The target is molybdopterin adenylyltransferase from Acidobacteriota.

Target sequence: MGEPLLRTAAVITVSDGCFQGTRVDGSGPLLARLLTESGFTVVCTVVVPDEIPTIAAALRASAKSASLVVTTGGTGLAPRDVTPEATMEVCTRMVPGLSELMRLDGAKQTPLAALSRGVCGTVKQTLILNLPGNPAGAVASLRTVLPLVPHALDLLAGKTEHAEPLES

Starting nanobody, numbered sequentially along the chain: QVQLQESGGGLVQAGGSLRLSCAASAANIDDYIMGWYRQAPGKERAAAAAAHGGYLVFAADSVKGRFTISRDNAKNTVYLQMNSLKPEDTAVYYCAADDTTDTDADYWGQGTQVTVSS

This is the structural model for those sequences.
Amino acid sequence: MGEPLLRTAAVITVSDGCFQGTRVDGSGPLLARLLTESGFTVVCTVVVPDEIPTIAAALRASAKSASLVVTTGGTGLAPRDVTPEATMEVCTRMVPGLSELMRLDGAKQTPLAALSRGVCGTVKQTLILNLPGNPAGAVASLRTVLPLVPHALDLLAGKTEHAEPLES
Amino acid sequence: QVQLQESGGGLVQAGGSLRLSCAASAANIDDYIMGWYRQAPGKERAAAAAAHGGYLVFAADSVKGRFTISRDNAKNTVYLQMNSLKPEDTAVYYCAADDTTDTDADYWGQGTQVTVSS
């Protein structure tokens, strides 16, 4: 019987407007609060512009300090929406079922959920989740997958003992 | 291979300031995510701040607003300006370089001690 894995998280807001100070970040703080209420220690919140090299650097830096990294913003069809591309540069493996579940659940509320290009993946022992930029969509998407996250993190850390299997 | 040398640590009273320096050799700091990490007594090493290409890409909540990361490309040196220091900032501070093209290549300095007295 081992000690529980450390549950740490980072929140990255991807937004030119928030970075420049012309918009208030409505999503980042809500995500940090939800993660804290769900038993995570949020070690970093940061705002970066919609630039692939900067997003990727924030993802890599956060992955060193947190087992869960969530992004909000840059997942749509706008010309500067590049968060999925930056995420794919960083991740060594993708977890398409998580992003599919978010879109499927979101489609129950609006067909516009189908336009999300958000991805989910892993790098080393860190899980990365792309969330929509709008506050309601970001929170709903995280809530959809959050019940699966502790088990996913245990698997990434090599904790495979079957004391409490997820699907039982 | 990248070599990093920290300097600027020391003893300072609470409320004071220090500036740490990290001189890099055998590499251009613009090609790396340059970060400052710290290890307080009895704790694990934790990231304080990191930057890439002039952009802040990580800042621990515990140091936000008090610590600033900056650089001087002519000297190939990264700085950590630490203001409003508190006793809980007492730690060994390490500079690190993460190669964005090689996910397993992290380079570390030897560390510099910062002690904040109450």

All structures here are models of the target with its binder, and the outcomes drawn from them are predictions rather than measurements.

The first round made F58V/D98K in the nanobody, and predicted binding was weaker than for the starting design, the initial reference. In CDR2, F58 had packed against target C44, A61, S62 and S65, while D98 in CDR3 had formed a salt bridge with target K64. The variant docked differently, with V58 against target P29 and K98 near the like charge of target R23. Losing an aromatic ring and a complementary charge together probably undermined the original pose.

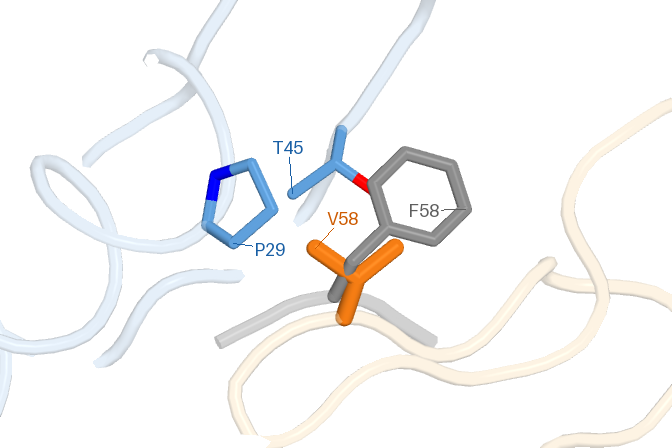
F58V near target P29 and T45, with the old binder laid onto the new pose; the old side chain is gray, the new one orange and the target's residues blue. In every panel, a dashed line is a polar contact in that particular model; some don't hold up in repeat predictions, and the text doesn't count them.

T100E/T103Q, both in CDR3, was strongly disfavored by the calculation. E100 kept the backbone hydrogen bond to target R60 and added packing against it. Q103, however, lost the backbone bond to target K124 and only grazed its surroundings, which may have contributed to the decline.

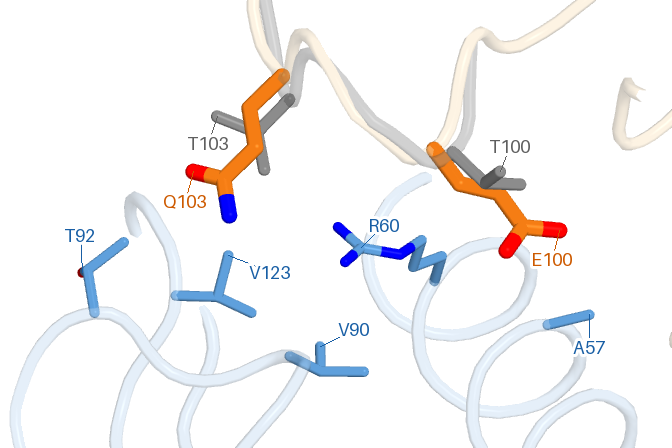
T100E/T103Q with target A57, R60, V90, T92 and V123.

With N28S/G54K, the nanobody was more likely to bind, by the model, and this design became the reference. Neither position, in CDR1 and CDR2 respectively, held a steady target contact before or after. Binder H52 gained packing on target P53, so the benefit may have been indirect, through the shape of the loops.

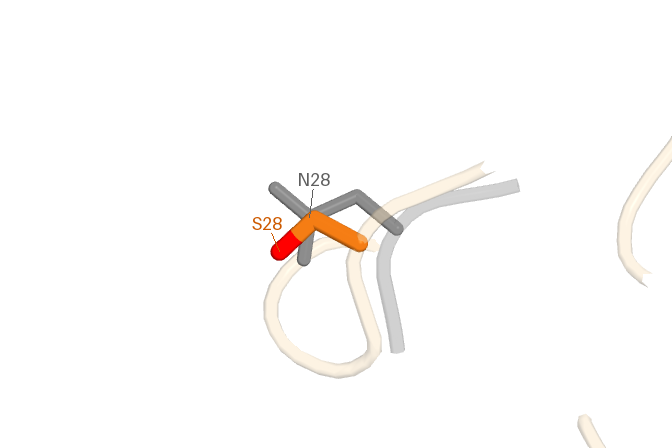
N28S, with no target residue close enough to draw.

Predicted binding was far weaker after H52I/D98E. In the reference, the CDR2 histidine lay against P53 and A57 on a target helix, and D98 paired with target K64. The variant could not be placed with confidence. Glutamate preserved the charge, but its extra length, the loss of the flat histidine ring, or both could have spoiled the fit.

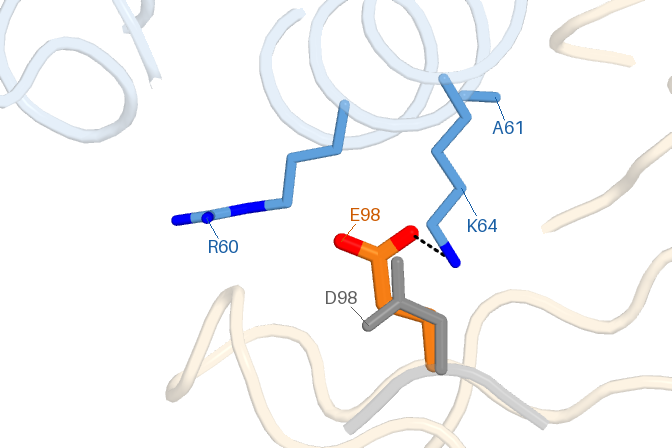
D98E with target R60, A61 and K64.

H52T/T100H was also much less likely to bind, by the model. It replaced the ring against target P53 and A57 with a short polar side chain and put a ring where the binder's backbone bonded to target R60. No reliable pose emerged to separate the two effects.

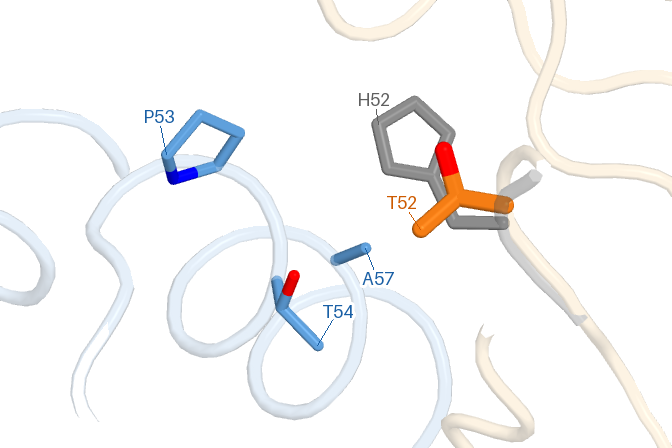
H52T with target P53, T54 and A57.

The calculation disfavored Y55D/F58L, which removed two aromatic rings from CDR2. Y55 had packed on target F19, P49 and T54, a largely nonpolar patch ill suited to a carboxylate, and D55 made no lasting contact. L58 only brushed the site that phenylalanine had filled. The pose shifted, bringing framework Y37 onto target A61 and K64 but pulling binder H52 and V57 from their contacts.

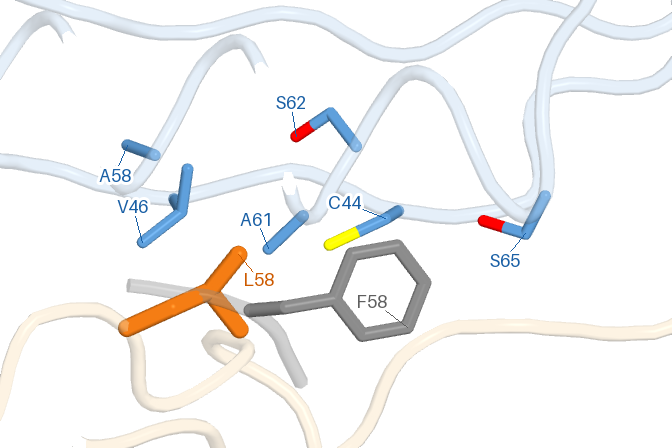
F58L with target C44, V46, A58, A61, S62 and S65.

For F58I/D106H, predicted binding fell sharply, and the model found no dependable pose. Isoleucine is hydrophobic but lacks the broad face that F58 laid across target C44, A61, S62 and S65. Histidine, usually neutral, would be a poor substitute in the salt bridge from CDR3 residue D106 to target K64.

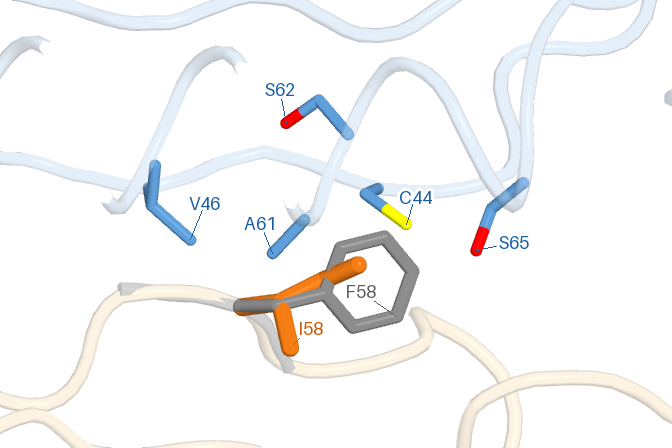
F58I with target C44, V46, A61, S62 and S65.

F58P/T100V was heavily disfavored. In a shifted pose, P58 lay against target F19, and V100 scarcely reached target R60. Binder Y55 lost its packing on target F19 and P49, and framework D61 lost its backbone pairing with target V43. Proline both removes the aromatic ring and constrains the backbone, which may explain why the disruption spread.

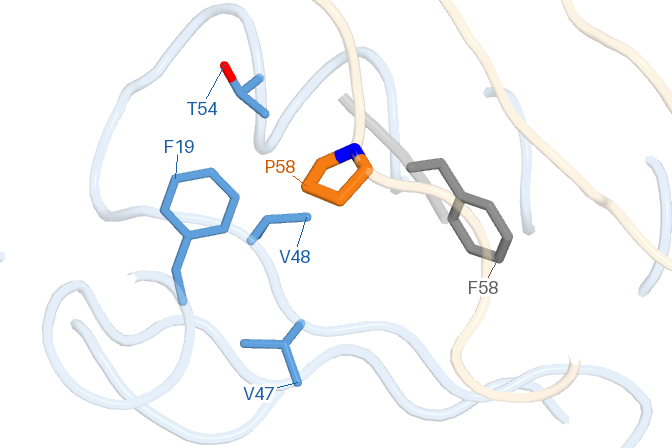
F58P with target F19, V47, V48 and T54, the old binder laid onto the new pose.

Y55D/D98K left the nanobody far less likely to bind, by the model, and without a trustworthy pose. It put a charge in place of the ring on target F19, P49 and T54, and reversed the charge facing target K64. Either could plausibly have destabilized the complex.

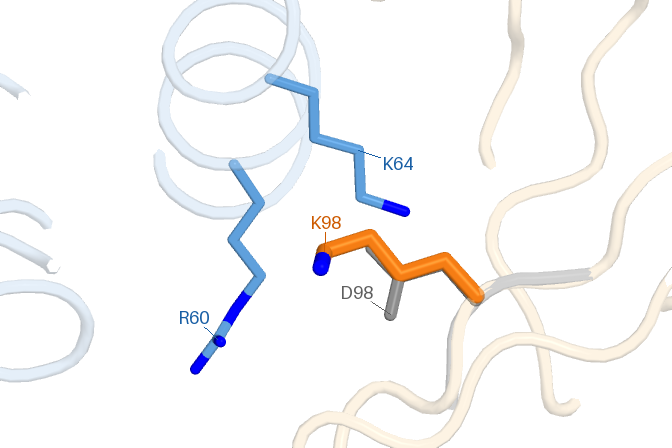
D98K with target R60 and K64, the variant laid onto the earlier design's pose.

I33L/H52K produced much weaker predicted binding. In CDR1, I33 had packed on target A57 and R60, whereas L33 touched A57 and A61. K52 retained target A57 but not P53, and binder D104 lost its salt bridge to target K124. New packing elsewhere, including binder Y37 on target K64, did not compensate, suggesting that this helix face is sensitive to side-chain shape.

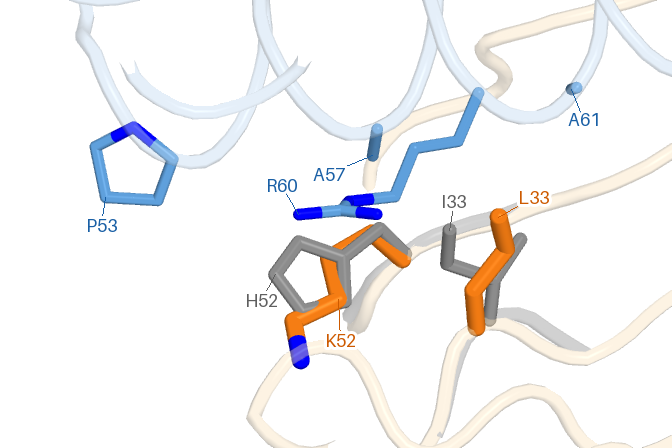
I33L/H52K with target P53, A57, R60 and A61.

S28D/G53R left predicted binding about the same and was not carried forward. Neither loop position engaged the target steadily in either design, which probably made the new charges easy to accommodate. Binder H52 lost its packing on target P53, and D98 its packing on target K64, at no evident cost.

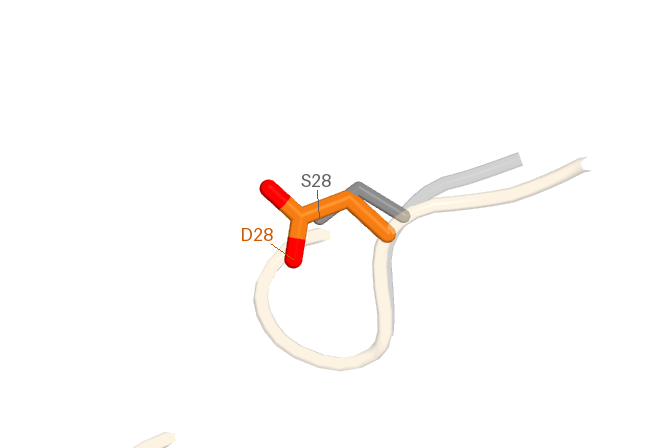
S28D, with no target residue close enough to draw.

L56G/T100S was less likely to bind, by the model. L56 in CDR2 had only skimmed target V46, V47 and V48, and G56 skimmed T54 instead. S100 packed on target R60 but lacked the backbone bond. As the pose shifted, binder H52 lost target P53 and A57, and Y55 lost target F19. Glycine may have loosened the loop that presents these rings.

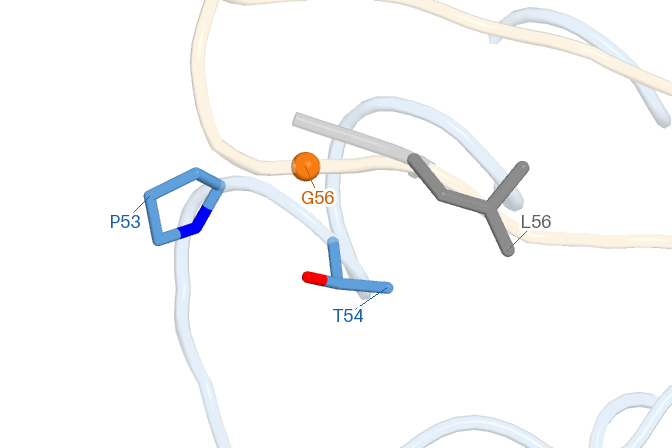
L56G with target P53 and T54, the old binder laid onto the new pose.

The calculation favored T103P/D106E, which became the reference. P103 preserved the backbone hydrogen bond to target K124, E106 preserved the salt bridge to target K64, and framework Y37 gained a hydrogen bond to that same K64. Proline may have steadied CDR3, and glutamate may have reached the lysine more comfortably, though neither was tested alone.

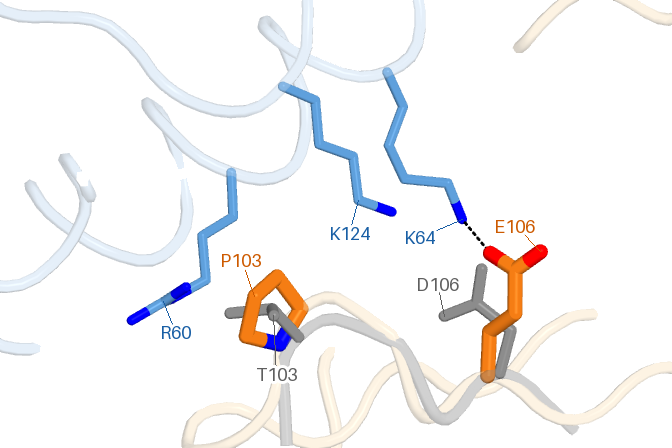
T103P/D106E with target R60, K64 and K124.

Predicted binding dropped steeply with L56F/P103G, for which no convincing pose was found. Phenylalanine added bulk where leucine had lightly touched target V46 to V48, and glycine freed the backbone that bonded to target K124. Crowding in CDR2 and slack in CDR3 were both possible causes.

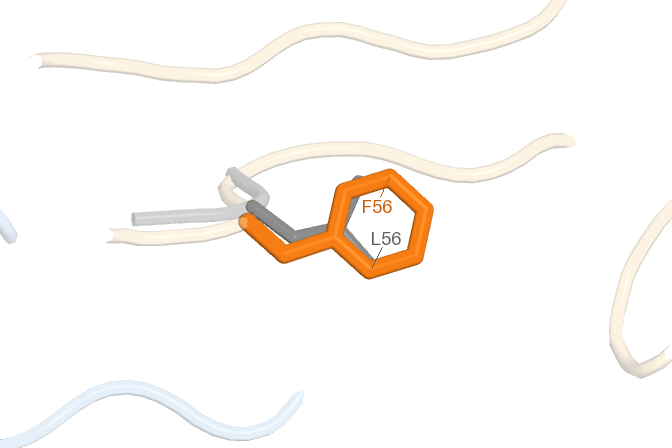
L56F, with no target residue close enough to draw.

L56V/A105I gave stronger predicted binding and was adopted as the reference. V56 remained at the margin, near target V46 and V48, and position 105 in CDR3 had no persistent contact as either residue. The gains appeared elsewhere: binder T101 formed a backbone hydrogen bond to target R60, and P103 packed on target K124. The β-branched side chains may have helped organize their loops.

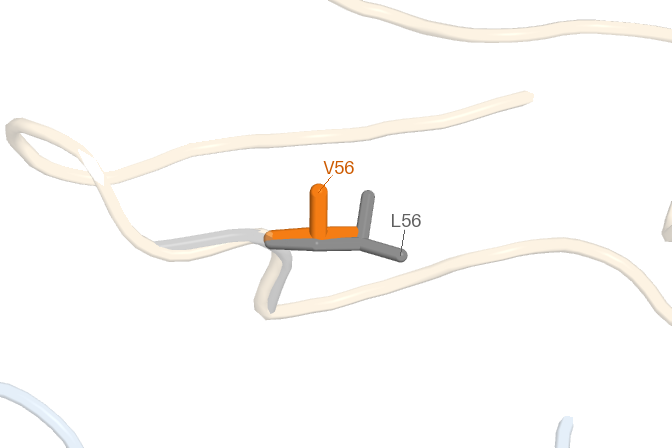
L56V, with no target residue close enough to draw.

Y55G/D99N was strongly disfavored. Glycine gave up all of the tyrosine's packing on target F19, P49 and T54, while N99 in CDR3 grazed target R60 just as D99 had. The missing ring was the more visible explanation, although removing a negative charge near the arginine could also have mattered.

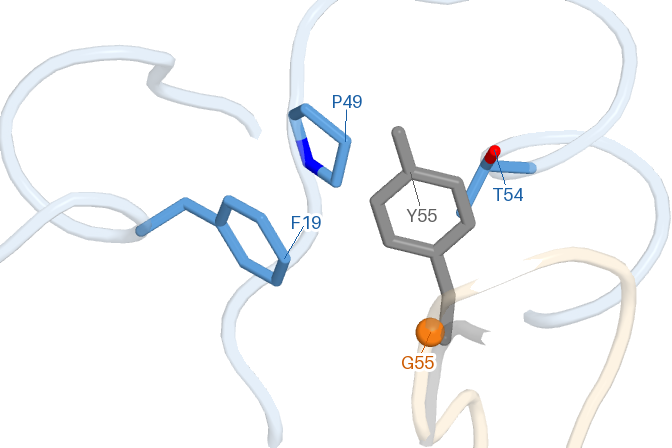
Y55G with target F19, P49 and T54.

After T100L/T101I, the nanobody was about as likely to bind as before, by the model, and the reference stood. Both positions kept their hydrogen bonds to target R60. Because these came from the binder's backbone, the threonine hydroxyls were apparently dispensable.

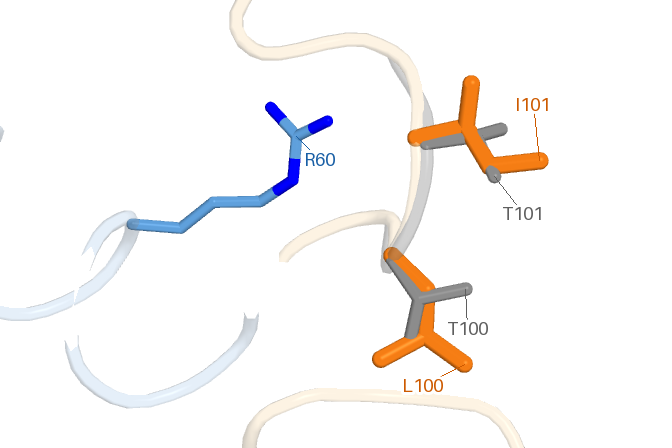
T100L/T101I with target R60.

F58R/T100Y made predicted binding far weaker and yielded no credible pose. Arginine brought a flexible, charged chain to the small, uncharged target residues C44, A61, S62 and S65, probably a poor exchange for phenylalanine. Tyrosine may also have been too bulky beside target R60.

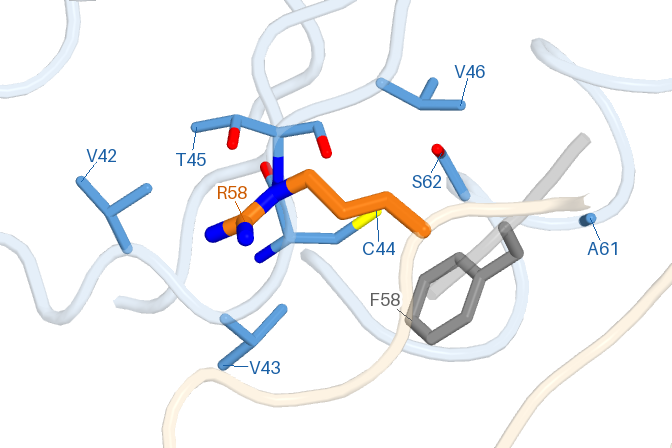
F58R with target V42 to V46, A61 and S62, the variant laid onto the earlier design's pose.

The best design carried N28S/G54K/L56V/T103P/A105I/D106E. It was strongly favored over the start, and its interface was predicted with confidence.

Final sequence: QVQLQESGGGLVQAGGSLRLSCAASAASIDDYIMGWYRQAPGKERAAAAAAHGKYVVFAADSVKGRFTISRDNAKNTVYLQMNSLKPEDTAVYYCAADDTTDPDIEYWGQGTQVTVSS

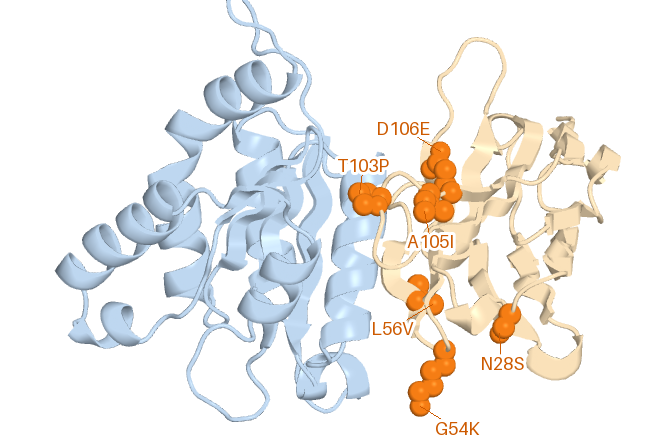
The whole final complex, with the target pale blue, the binder pale orange and the side chains that differ from the start as orange spheres.

The predictions favor a binder that covers the target helix from P53 to S65, and the neighboring strand, with rings and compact nonpolar side chains. That means F58 against target C44, A61, S62 and S65, Y55 against target F19, P49 and T54, and H52, I33 and V57 around target A57. Every variant that replaced one of those three rings was disfavored, although each carried a second edit.

Around this core, the models favor acidic binder residues facing the target's lysines: D98 and E106 for K64, assisted by Y37, and D104 for K124, with proline at 103 alongside. Backbone bonds from binder positions 100 and 101 hold target R60 and tolerate leucine and isoleucine there. In the framework, binder D61 and K64 hydrogen-bond to target V43 and T45. A modest aliphatic residue suits binder position 56. The calculations argue against shrinking or charging the CDR2 rings, removing or reversing the charges facing target K64, and introducing glycine at binder positions 55, 56 or 103.